# Refining a minibinder against a bacterial nucleotidyl transferase domain

The target is a bacterial polymerase nucleotidyl transferase domain-containing protein.

Target sequence: MVQEFDFNMMKISEIIKRVTQICRSLHVVRLDLFGSFATGTATSRSDVDFVVYGEVDHEALEEAVEKIDTLRKIDFFYYDEIENKYLLEDIKKYGKQIY

Starting binder: SGEEERLVAKLTKDEQRFHRRARRLILRIVAEIDDPEEIARQIAKAIRYLRDAGRLKVAEASLALGLSAARERGVYRELVEALAQ

Predicted starting complex, target first:
């Protein structure tokens, strides 16, 4: 398989690192990777999904994440606000704890 | 650019945030890369990525910026050719 790498496109590992740094600076108590990157099914077009545990200033998080130089969409699931039992089960089953 | 600004005004707030990230990337490409064909290839690649990811309105606004930036940098023809590929 030929891996296409855009010289000016950020690696997924760097995106995860920067999101982790932002979340720690905002005192997020736990961060999981979720979705296709957690299950190993991601493509070059996949969003990067995270699960955020505990209280966090949502606007501060979105403002900081906006500064990450990537064209990938970065999505946040706020665990304490989720009411959908199937989503909660999926997070528990497929989420990969970062910290 | 005036066309970019007109298109951005039609975006949702979330799309505008995403477009600001795309704009930073495109402007960095034209500022940091010396090779005209490489500038064009990188901008075209960014636009194709946005289109393929289903972000068509953001792609349209970003294309308007890319064409304006390429014209200012003297690489407009290279960009048009790269977009045609």
């Amino acid at each position: 398989m030929v891996q296409e790498f855009d010289f000016n496109m950020m690696k997924i590992s760097e995106i995860i690192k920067r999101v982790t740094q932002i979340c720690r600076s905002l005192h997020v108590v736990r961060l999981d990777l979720f979705g296709s990157f957690a299950t190993g099914t991601a493509t070059s077009r996949s969003d990067v999904d995270f699960v955020v545990y505990g209280e966090v200033d949502h606007e501060a998080l979105e403002e900081a994440v906006e500064k990450i130089d990537t064209l990938r969409k970065i999505d946040f699931f706020y665990y304490d606000e989720i009411e959908n039992k199937y989503l909660l089960e999926d997070i528990k089953k497929y989420g990969k704890q970062i910290y | 650019s005036g066309e970019e600004e007109r298109l951005v005004a039609k975006l949702t707030k979330d799309e505008q945030r995403f477009h600001r990230r795309a704009r930073r990337l495109i402007l960095r490409i034209v500022a940091e890369i010396d090779d005209p064909e490489e500038i064009a290839r990188q901008i075209a690649k960014a636009i194709r990525y946005l289109r393929d990811a289903g972000r068509l309105k953001v792609a349209e606004a970003s294309l308007a910026l890319g064409l304006s930036a390429a014209r200012e940098r003297g690489v407009y023809r290279e960009l048009v050719e790269a977009l045609a590929q």

Every structure and binding effect described here comes from a prediction model, and none has been measured in a laboratory.

## 1. What does Y49F do?

The binder's Tyr49, on helix 3, rests against target Arg45 and Leu71 and hydrogen-bonds to the Ser44 backbone. With phenylalanine there, the design ranks about the same, so the starting binder remains the incumbent, the best design so far. Phe49 loses the hydrogen bond but touches target Arg45, Leu71 and Arg72, suggesting that the hydroxyl is dispensable.

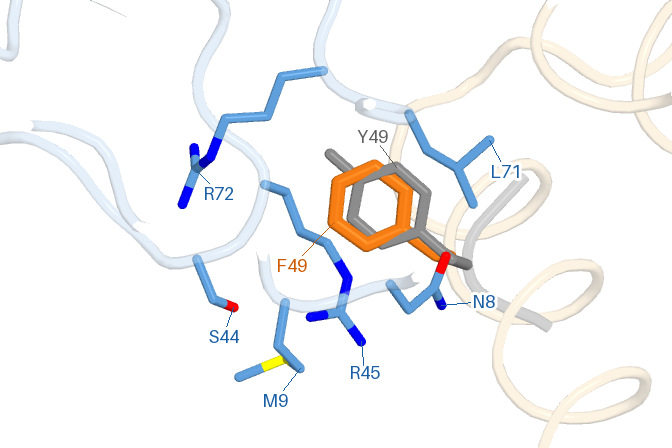
Y49F, with the old side chain in gray, the new one in orange, and target residues including Ser44, Arg45 and Leu71 in blue. Each close-up shows one of several predicted models, with close polar atoms joined by dashes; the text counts only contacts that most of the models share.

## 2. How do R20Y, I29L and D52F fare?

Binder Arg20, on helix 2, forms a salt bridge with target Glu66, as binder Asp52, on helix 3, does with target Arg45. The binder's Ile29 has no steady partner. This step ranks worse, and the binder cannot be placed reliably. Trading complementary charges for neutral rings is a plausible cause.

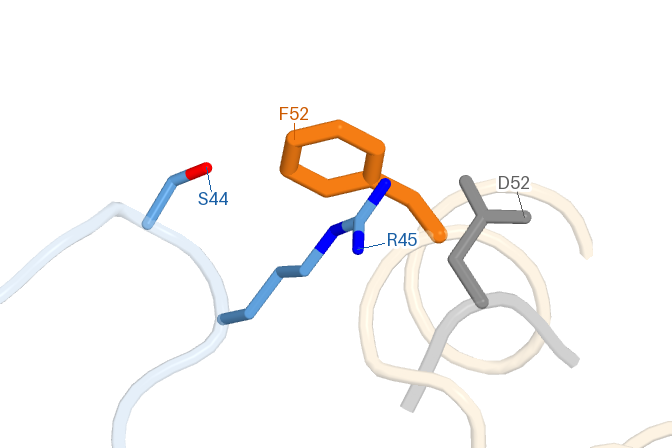
D52F beside target Ser44 and Arg45.

## 3. What happens with F18L, R20F and R24F?

Along binder helix 2, Phe18 lies against the target's Leu71–Lys73 loop and Arg20 pairs with Glu66. Binder Arg24 bridges to target Asp69 and hydrogen-bonds to the backbone of Glu66 and Lys67. The variant comes out far behind in the prediction. Its position is uncertain, but phenylalanine cannot supply the polar bonds of either arginine, which probably contributes.

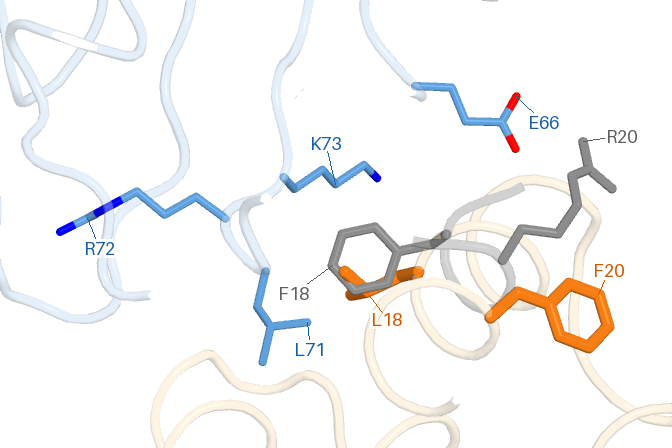
F18L and R20F with target Glu66, Leu71, Arg72 and Lys73.

## 4. What comes of L25K, I29S and A53S?

The binder's Leu25, on helix 2, meets target Leu71. Its Ile29 makes no lasting contact, and its Ala53 grazes target Arg45. The predicted effect is strongly negative, with no dependable binding geometry. Putting a charge against Leu71 may be costly, though these polar substitutions could also disturb the binder's own packing.

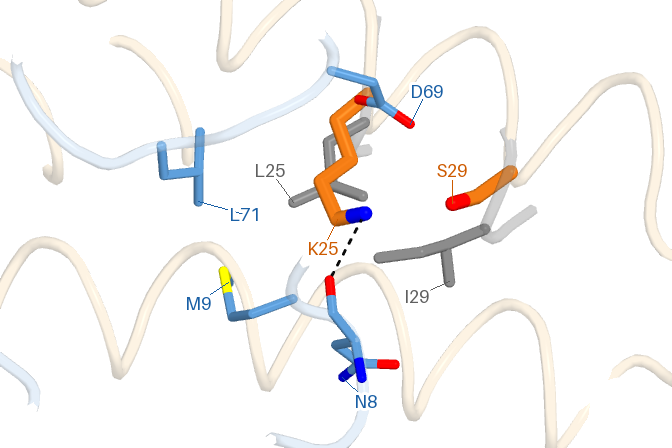
L25K and I29S with target Asn8, Met9, Asp69 and Leu71.

## 5. Where do F18W, Q42L and D52N lead?

Binder Phe18 sits on the target's Leu71 loop, binder Gln42 on helix 3 brushes target Asp6 and Phe7, and binder Asp52 pairs with target Arg45. This combination ranks far worse and yields no trustworthy arrangement. Tryptophan might crowd the loop, and asparagine lacks the charge for a salt bridge, but the step cannot separate these effects.

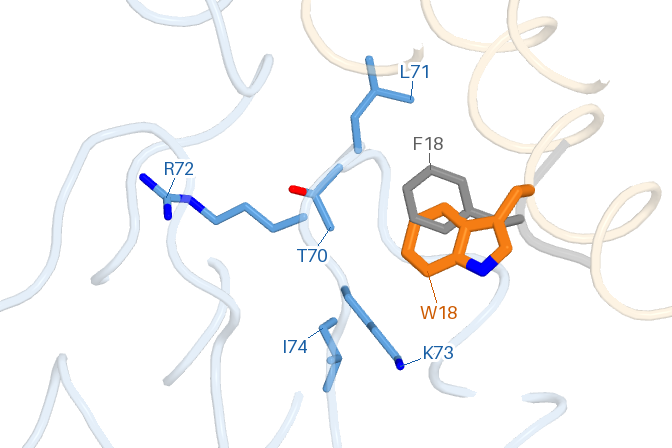
F18W beside target residues Thr70 through Ile74.

## 6. How do R17K, R20K and Y49M compare?

On binder helix 2, Arg17 and Arg20 pair with target Glu59 and Glu66, while binder Tyr49 contacts target Ser44, Arg45 and Leu71. The design comes out behind in the prediction, its placement unresolved. Charge is preserved, so the cause may be lysine's shorter reach, the missing aromatic ring, or both.

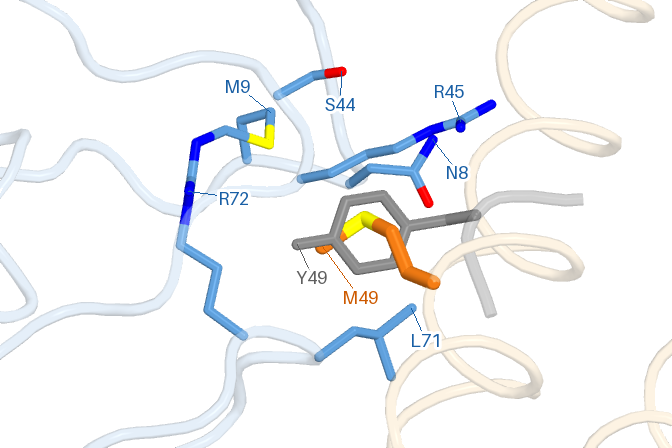
Y49M near target Ser44, Arg45, Leu71 and Arg72.

## 7. What about Y49Q?

Glutamine replaces the binder tyrosine that lies against target Arg45 and Leu71. This lone substitution ranks far worse, and the model settles on no clear complex. Glutamine can hydrogen-bond but has no ring, whereas the tolerated phenylalanine has a ring and no hydroxyl. A broad aromatic face appears to be what matters.

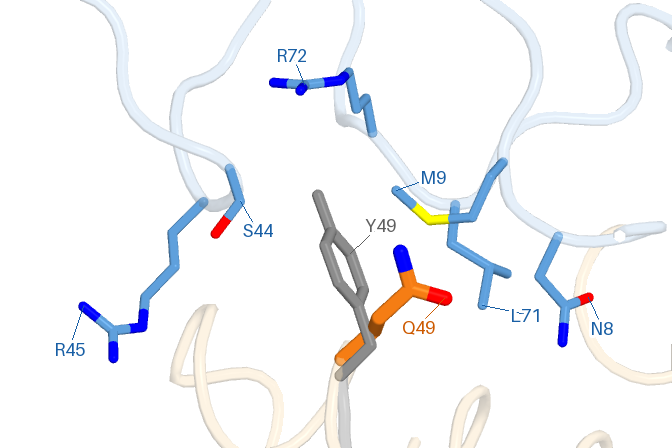
Y49Q among target Ser44, Arg45, Leu71 and Arg72.

## 8. What follows from R24D, Q42M and R55D?

Binder Arg24 pairs with target Asp69, and binder Gln42 skims Asp6 and Phe7. Arg55, in a binder loop, bridges to target Asp47 while lying close to Lys73. The predicted effect is large and negative. No reliable structure emerges, but both new aspartates would face acidic partners, probably turning attraction into repulsion.

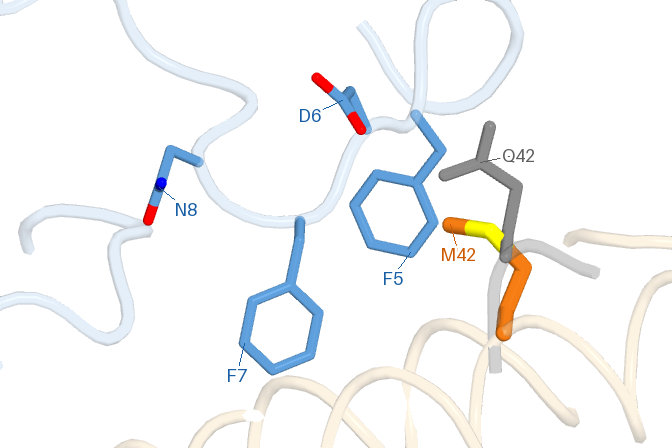
Q42M with target Phe5, Asp6, Phe7 and Asn8.

## 9. How does the design respond to R20Y, A22N and A46M?

The binder's Arg20 pairs with target Glu66, and its Ala22 and Ala46, on helices 2 and 3, only just reach target Leu71. The result ranks far worse, with the docking left in doubt. Larger side chains may not fit around Leu71, and the Glu66 salt bridge is forfeited as in step 2.

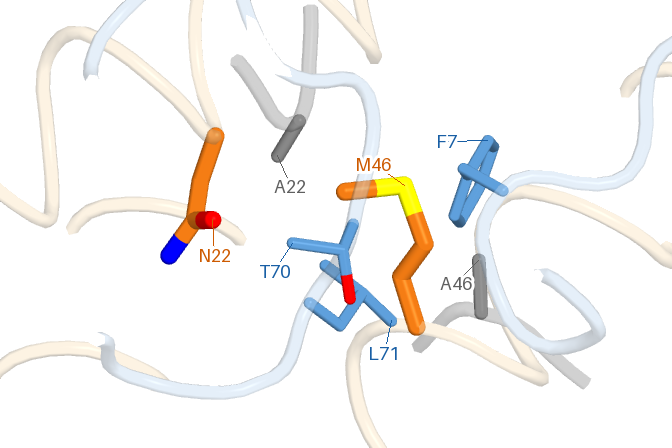
A46M and A22N around target Phe7, Thr70 and Leu71.

## 10. What do F18Y, R24K and I33L change?

Binder Phe18 leans on the target's Leu71 loop, and binder Arg24 engages Glu66, Lys67 and Asp69. Ile33, in a binder loop, has no stable target contact. These conservative substitutions come out behind in the prediction, without a well-defined complex to explain why. Lysine may be unable to reproduce arginine's spread of hydrogen bonds.

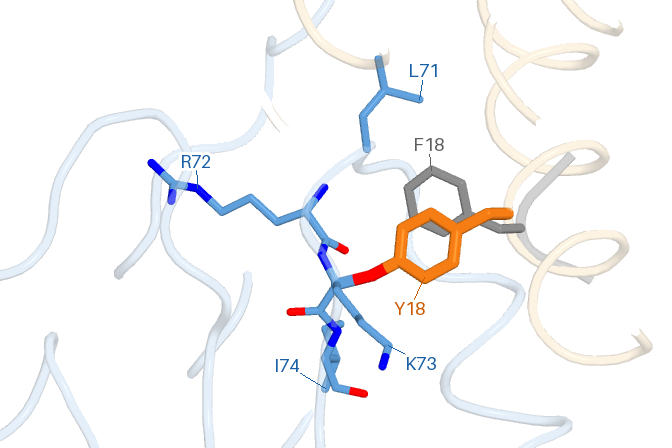
F18Y alongside target Leu71, Arg72, Lys73 and Ile74.

## 11. What is the effect of D14S, K45G and D52E?

The binder's Asp14, on helix 2, has no steady partner. On helix 3, its Lys45 touches target Asp6 and its Asp52 pairs with target Arg45. The predicted effect is positive, and this design becomes the incumbent.

Ser14 and Gly45 make no lasting target contacts, and Glu52 keeps the salt bridge. Elsewhere, binder Arg24 gains a salt bridge to target Glu66, and binder Gln42 bonds to the target's Phe7 backbone. Removing the lysine may let that segment settle differently, but no substitution can be credited alone.

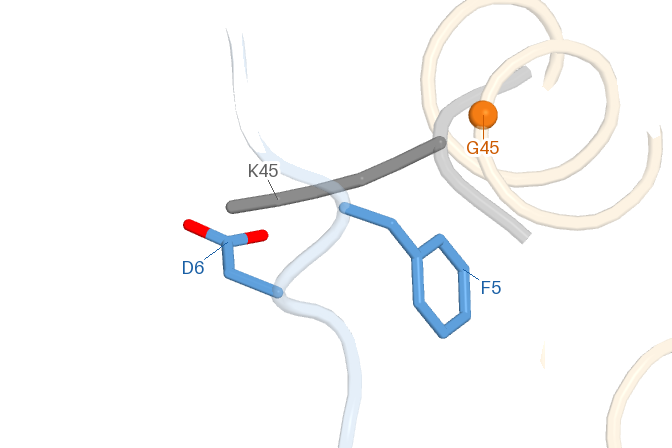
K45G next to target Phe5 and Asp6.

## 12. How do R17Y, F18W and A22K turn out?

In the new incumbent, Arg17 pairs with target Glu59 and touches Glu62 and Glu66. Binder Phe18 contacts target Leu71, which binder Ala22 grazes. The variant ranks far worse and cannot be positioned with confidence. A lost salt bridge could be responsible, as could extra bulk and charge beside Leu71.

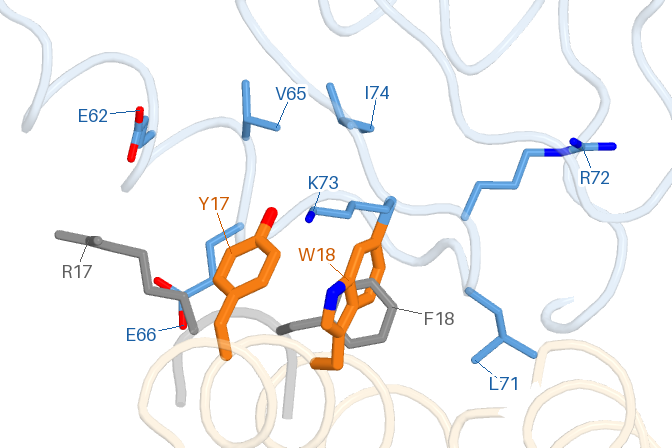
R17Y and F18W with target residues including Glu62, Glu66, Leu71 and Lys73.

## 13. What results from F18H, E52D and R55Q?

Binder Phe18 touches target Leu71, binder Glu52 pairs with Arg45, and binder Arg55 bridges to Asp47 next to the target's positive Lys73. The trio comes out ahead in the prediction and is carried forward.

His18 hydrogen-bonds to the target's Leu71 backbone and rests on Lys73, while the restored Asp52 lies against Arg45 and keeps the salt bridge. Gln55 only brushes target Asp47 and Lys73. The new backbone bond and reduced repulsion may together outweigh the lost Asp47 pairing.

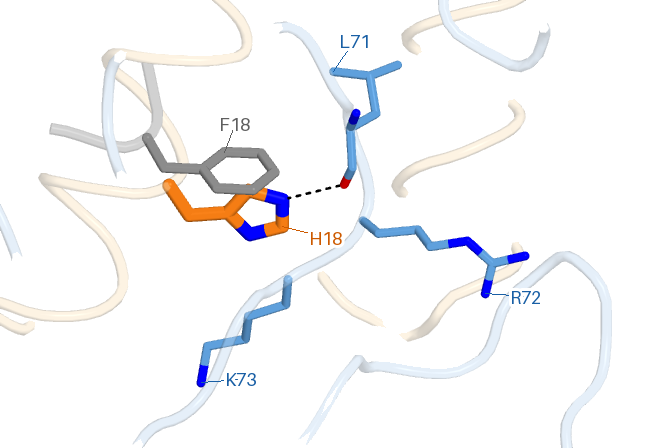
F18H beside target Leu71, Arg72 and Lys73.

## 14. What does R17Y do alone?

The binder's Arg17 now forms salt bridges with target Glu59 and Glu66 and touches Glu62. Tyrosine puts the design far behind in the prediction. Tyr17 lies against Glu66 without pairing charges, and binder His18, Arg24 and Tyr49 each lose a bond to the target backbone. This acidic helix seems to favor a positive partner.

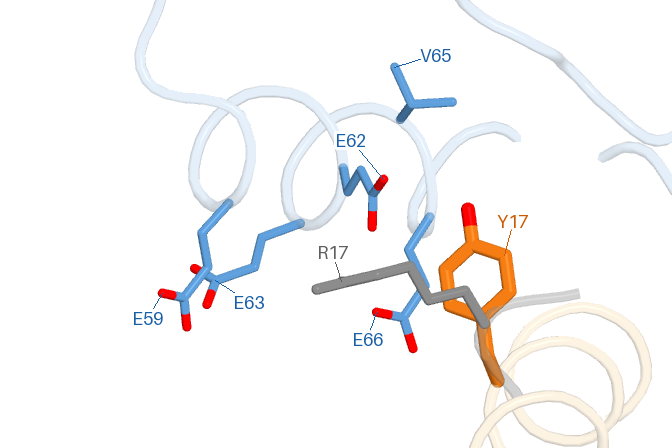
R17Y facing target Glu59, Glu62, Glu63, Val65 and Glu66.

## 15. Where do H18L, Q42G and D52G land?

Binder His18 and Gln42 hydrogen-bond to the target backbone at Leu71 and Phe5, respectively, and binder Asp52 pairs with Arg45. This step ranks worse. Leu18 still touches target Leu71 and Lys73, but both hydrogen bonds and the salt bridge disappear. Nonpolar contact apparently does not make up for their combined loss.

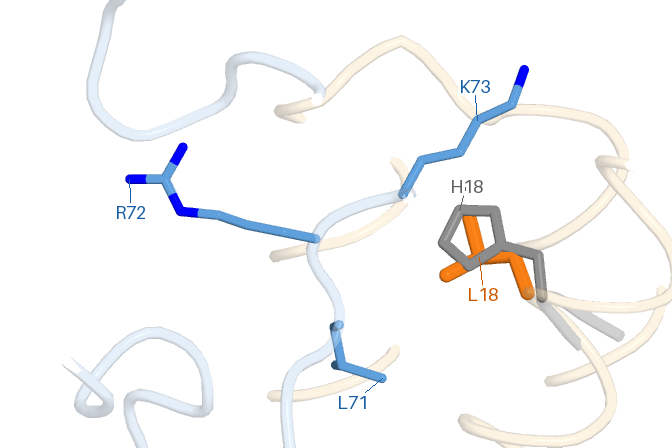
H18L against target Leu71, Arg72 and Lys73.

## 16. How does Y49W fare?

The incumbent's Tyr49 bonds to the target's Ser44 backbone and nestles against Arg45, Leu71 and Arg72. Tryptophan ranks better and joins the incumbent. Trp49 keeps those packing partners without the Ser44 bond, so its larger ring probably covers the patch more fully. Meanwhile, binder Arg17 switches its salt bridge from target Glu59 to Glu62, and binder Arg21 and Arg24 each give up a backbone bond.

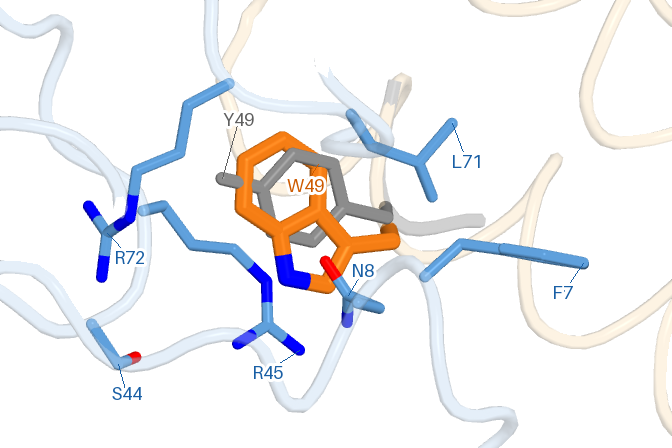
Y49W with target residues including Ser44, Arg45, Leu71 and Arg72.

## 17. What does R17Y do alongside Trp49?

Binder Arg17 now lies against target Glu62 and pairs with its charge. The predicted effect of tyrosine is negative. The binder shifts, with Tyr17 touching target Lys73 and bonding to the Ile74 backbone, while binder His18 loses its bond to Leu71. As in step 14, arginine appears to help hold helix 2 in register.

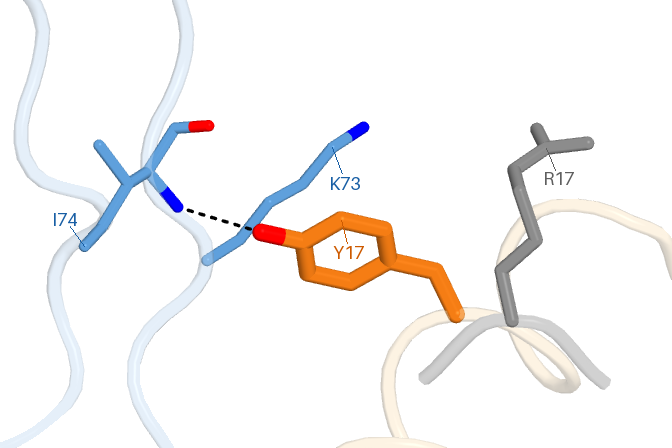
R17Y near target Lys73 and Ile74, with the old binder laid onto the new pose.

## 18. What happens with A46G?

The binder's Ala46, on helix 3, touches target Phe5. Removing its methyl group leaves the ranking essentially level, and the incumbent keeps alanine. Gly46 loses Phe5 and merely grazes target Leu71, suggesting that the Phe5 contact contributes little.

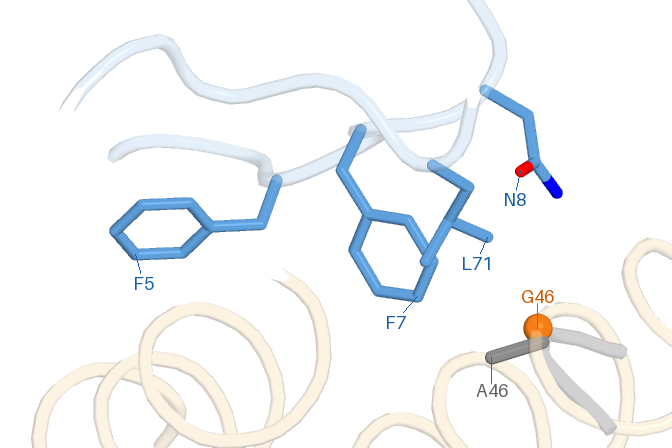
A46G with target Phe5, Phe7, Asn8 and Leu71.

## 19. How does W49M compare?

Binder Trp49 covers target Arg45, Leu71 and Arg72. With methionine, the design comes out far behind in the prediction. Met49 touches target Asn8 and Leu71 but neither arginine. A flexible chain seems a poor substitute for a flat ring here, in line with steps 6 and 7.

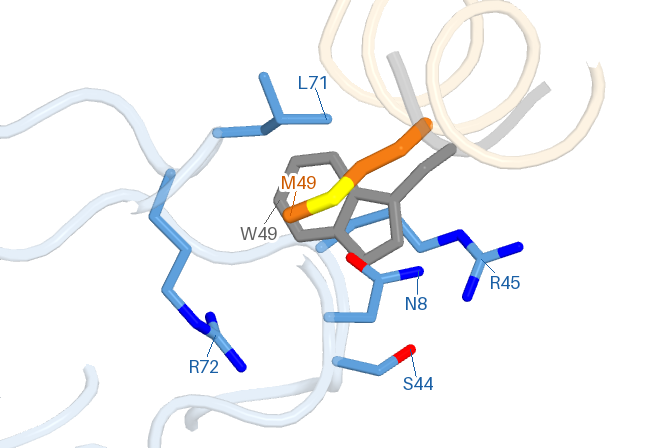
W49M amid target Asn8, Ser44, Arg45, Leu71 and Arg72.

## What this target wants from a binder

The best design is the one from step 16. It carries D14S, F18H, K45G, Y49W and R55Q, ranks far better than the start, and has a confidently predicted interface.

Final binder: SGEEERLVAKLTKSEQRHHRRARRLILRIVAEIDDPEEIARQIAGAIRWLRDAGQLKVAEASLALGLSAARERGVYRELVEALAQ

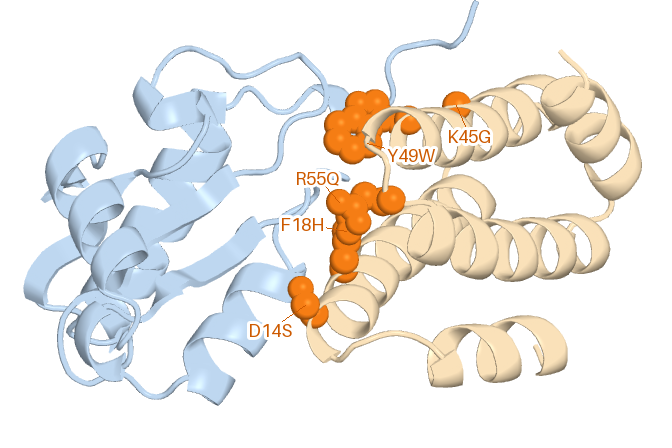
The whole final complex, with the target in pale blue, the binder in pale orange, and side chains that differ from the start as orange spheres.

The predictions most clearly favor an aromatic ring at binder position 49, against target Arg45, Leu71 and Arg72, with tryptophan the best of those tried. They also favor arginine over tyrosine at binder position 17, facing the target's acidic helix. Single substitutions support both lessons.

The other preferences rest on grouped substitutions and modelled contacts. Binder Arg20, Arg24 and Arg28 offer positive charge to target Glu66 and Asp69, while an acidic residue at binder position 52 answers target Arg45. The target's Leu71 loop takes backbone hydrogen bonds from binder His18 and Arg21, and hydrophobic contact from binder Leu25 and Leu50. Binder positions 21, 28 and 50 are never varied, so their importance is untested.

The predictions disfavor glutamine or methionine at binder position 49. Less certainly, they also disfavor replacing the interface arginines of helix 2, neutralizing position 52, and putting bulky or charged groups at the small and hydrophobic positions around target Leu71.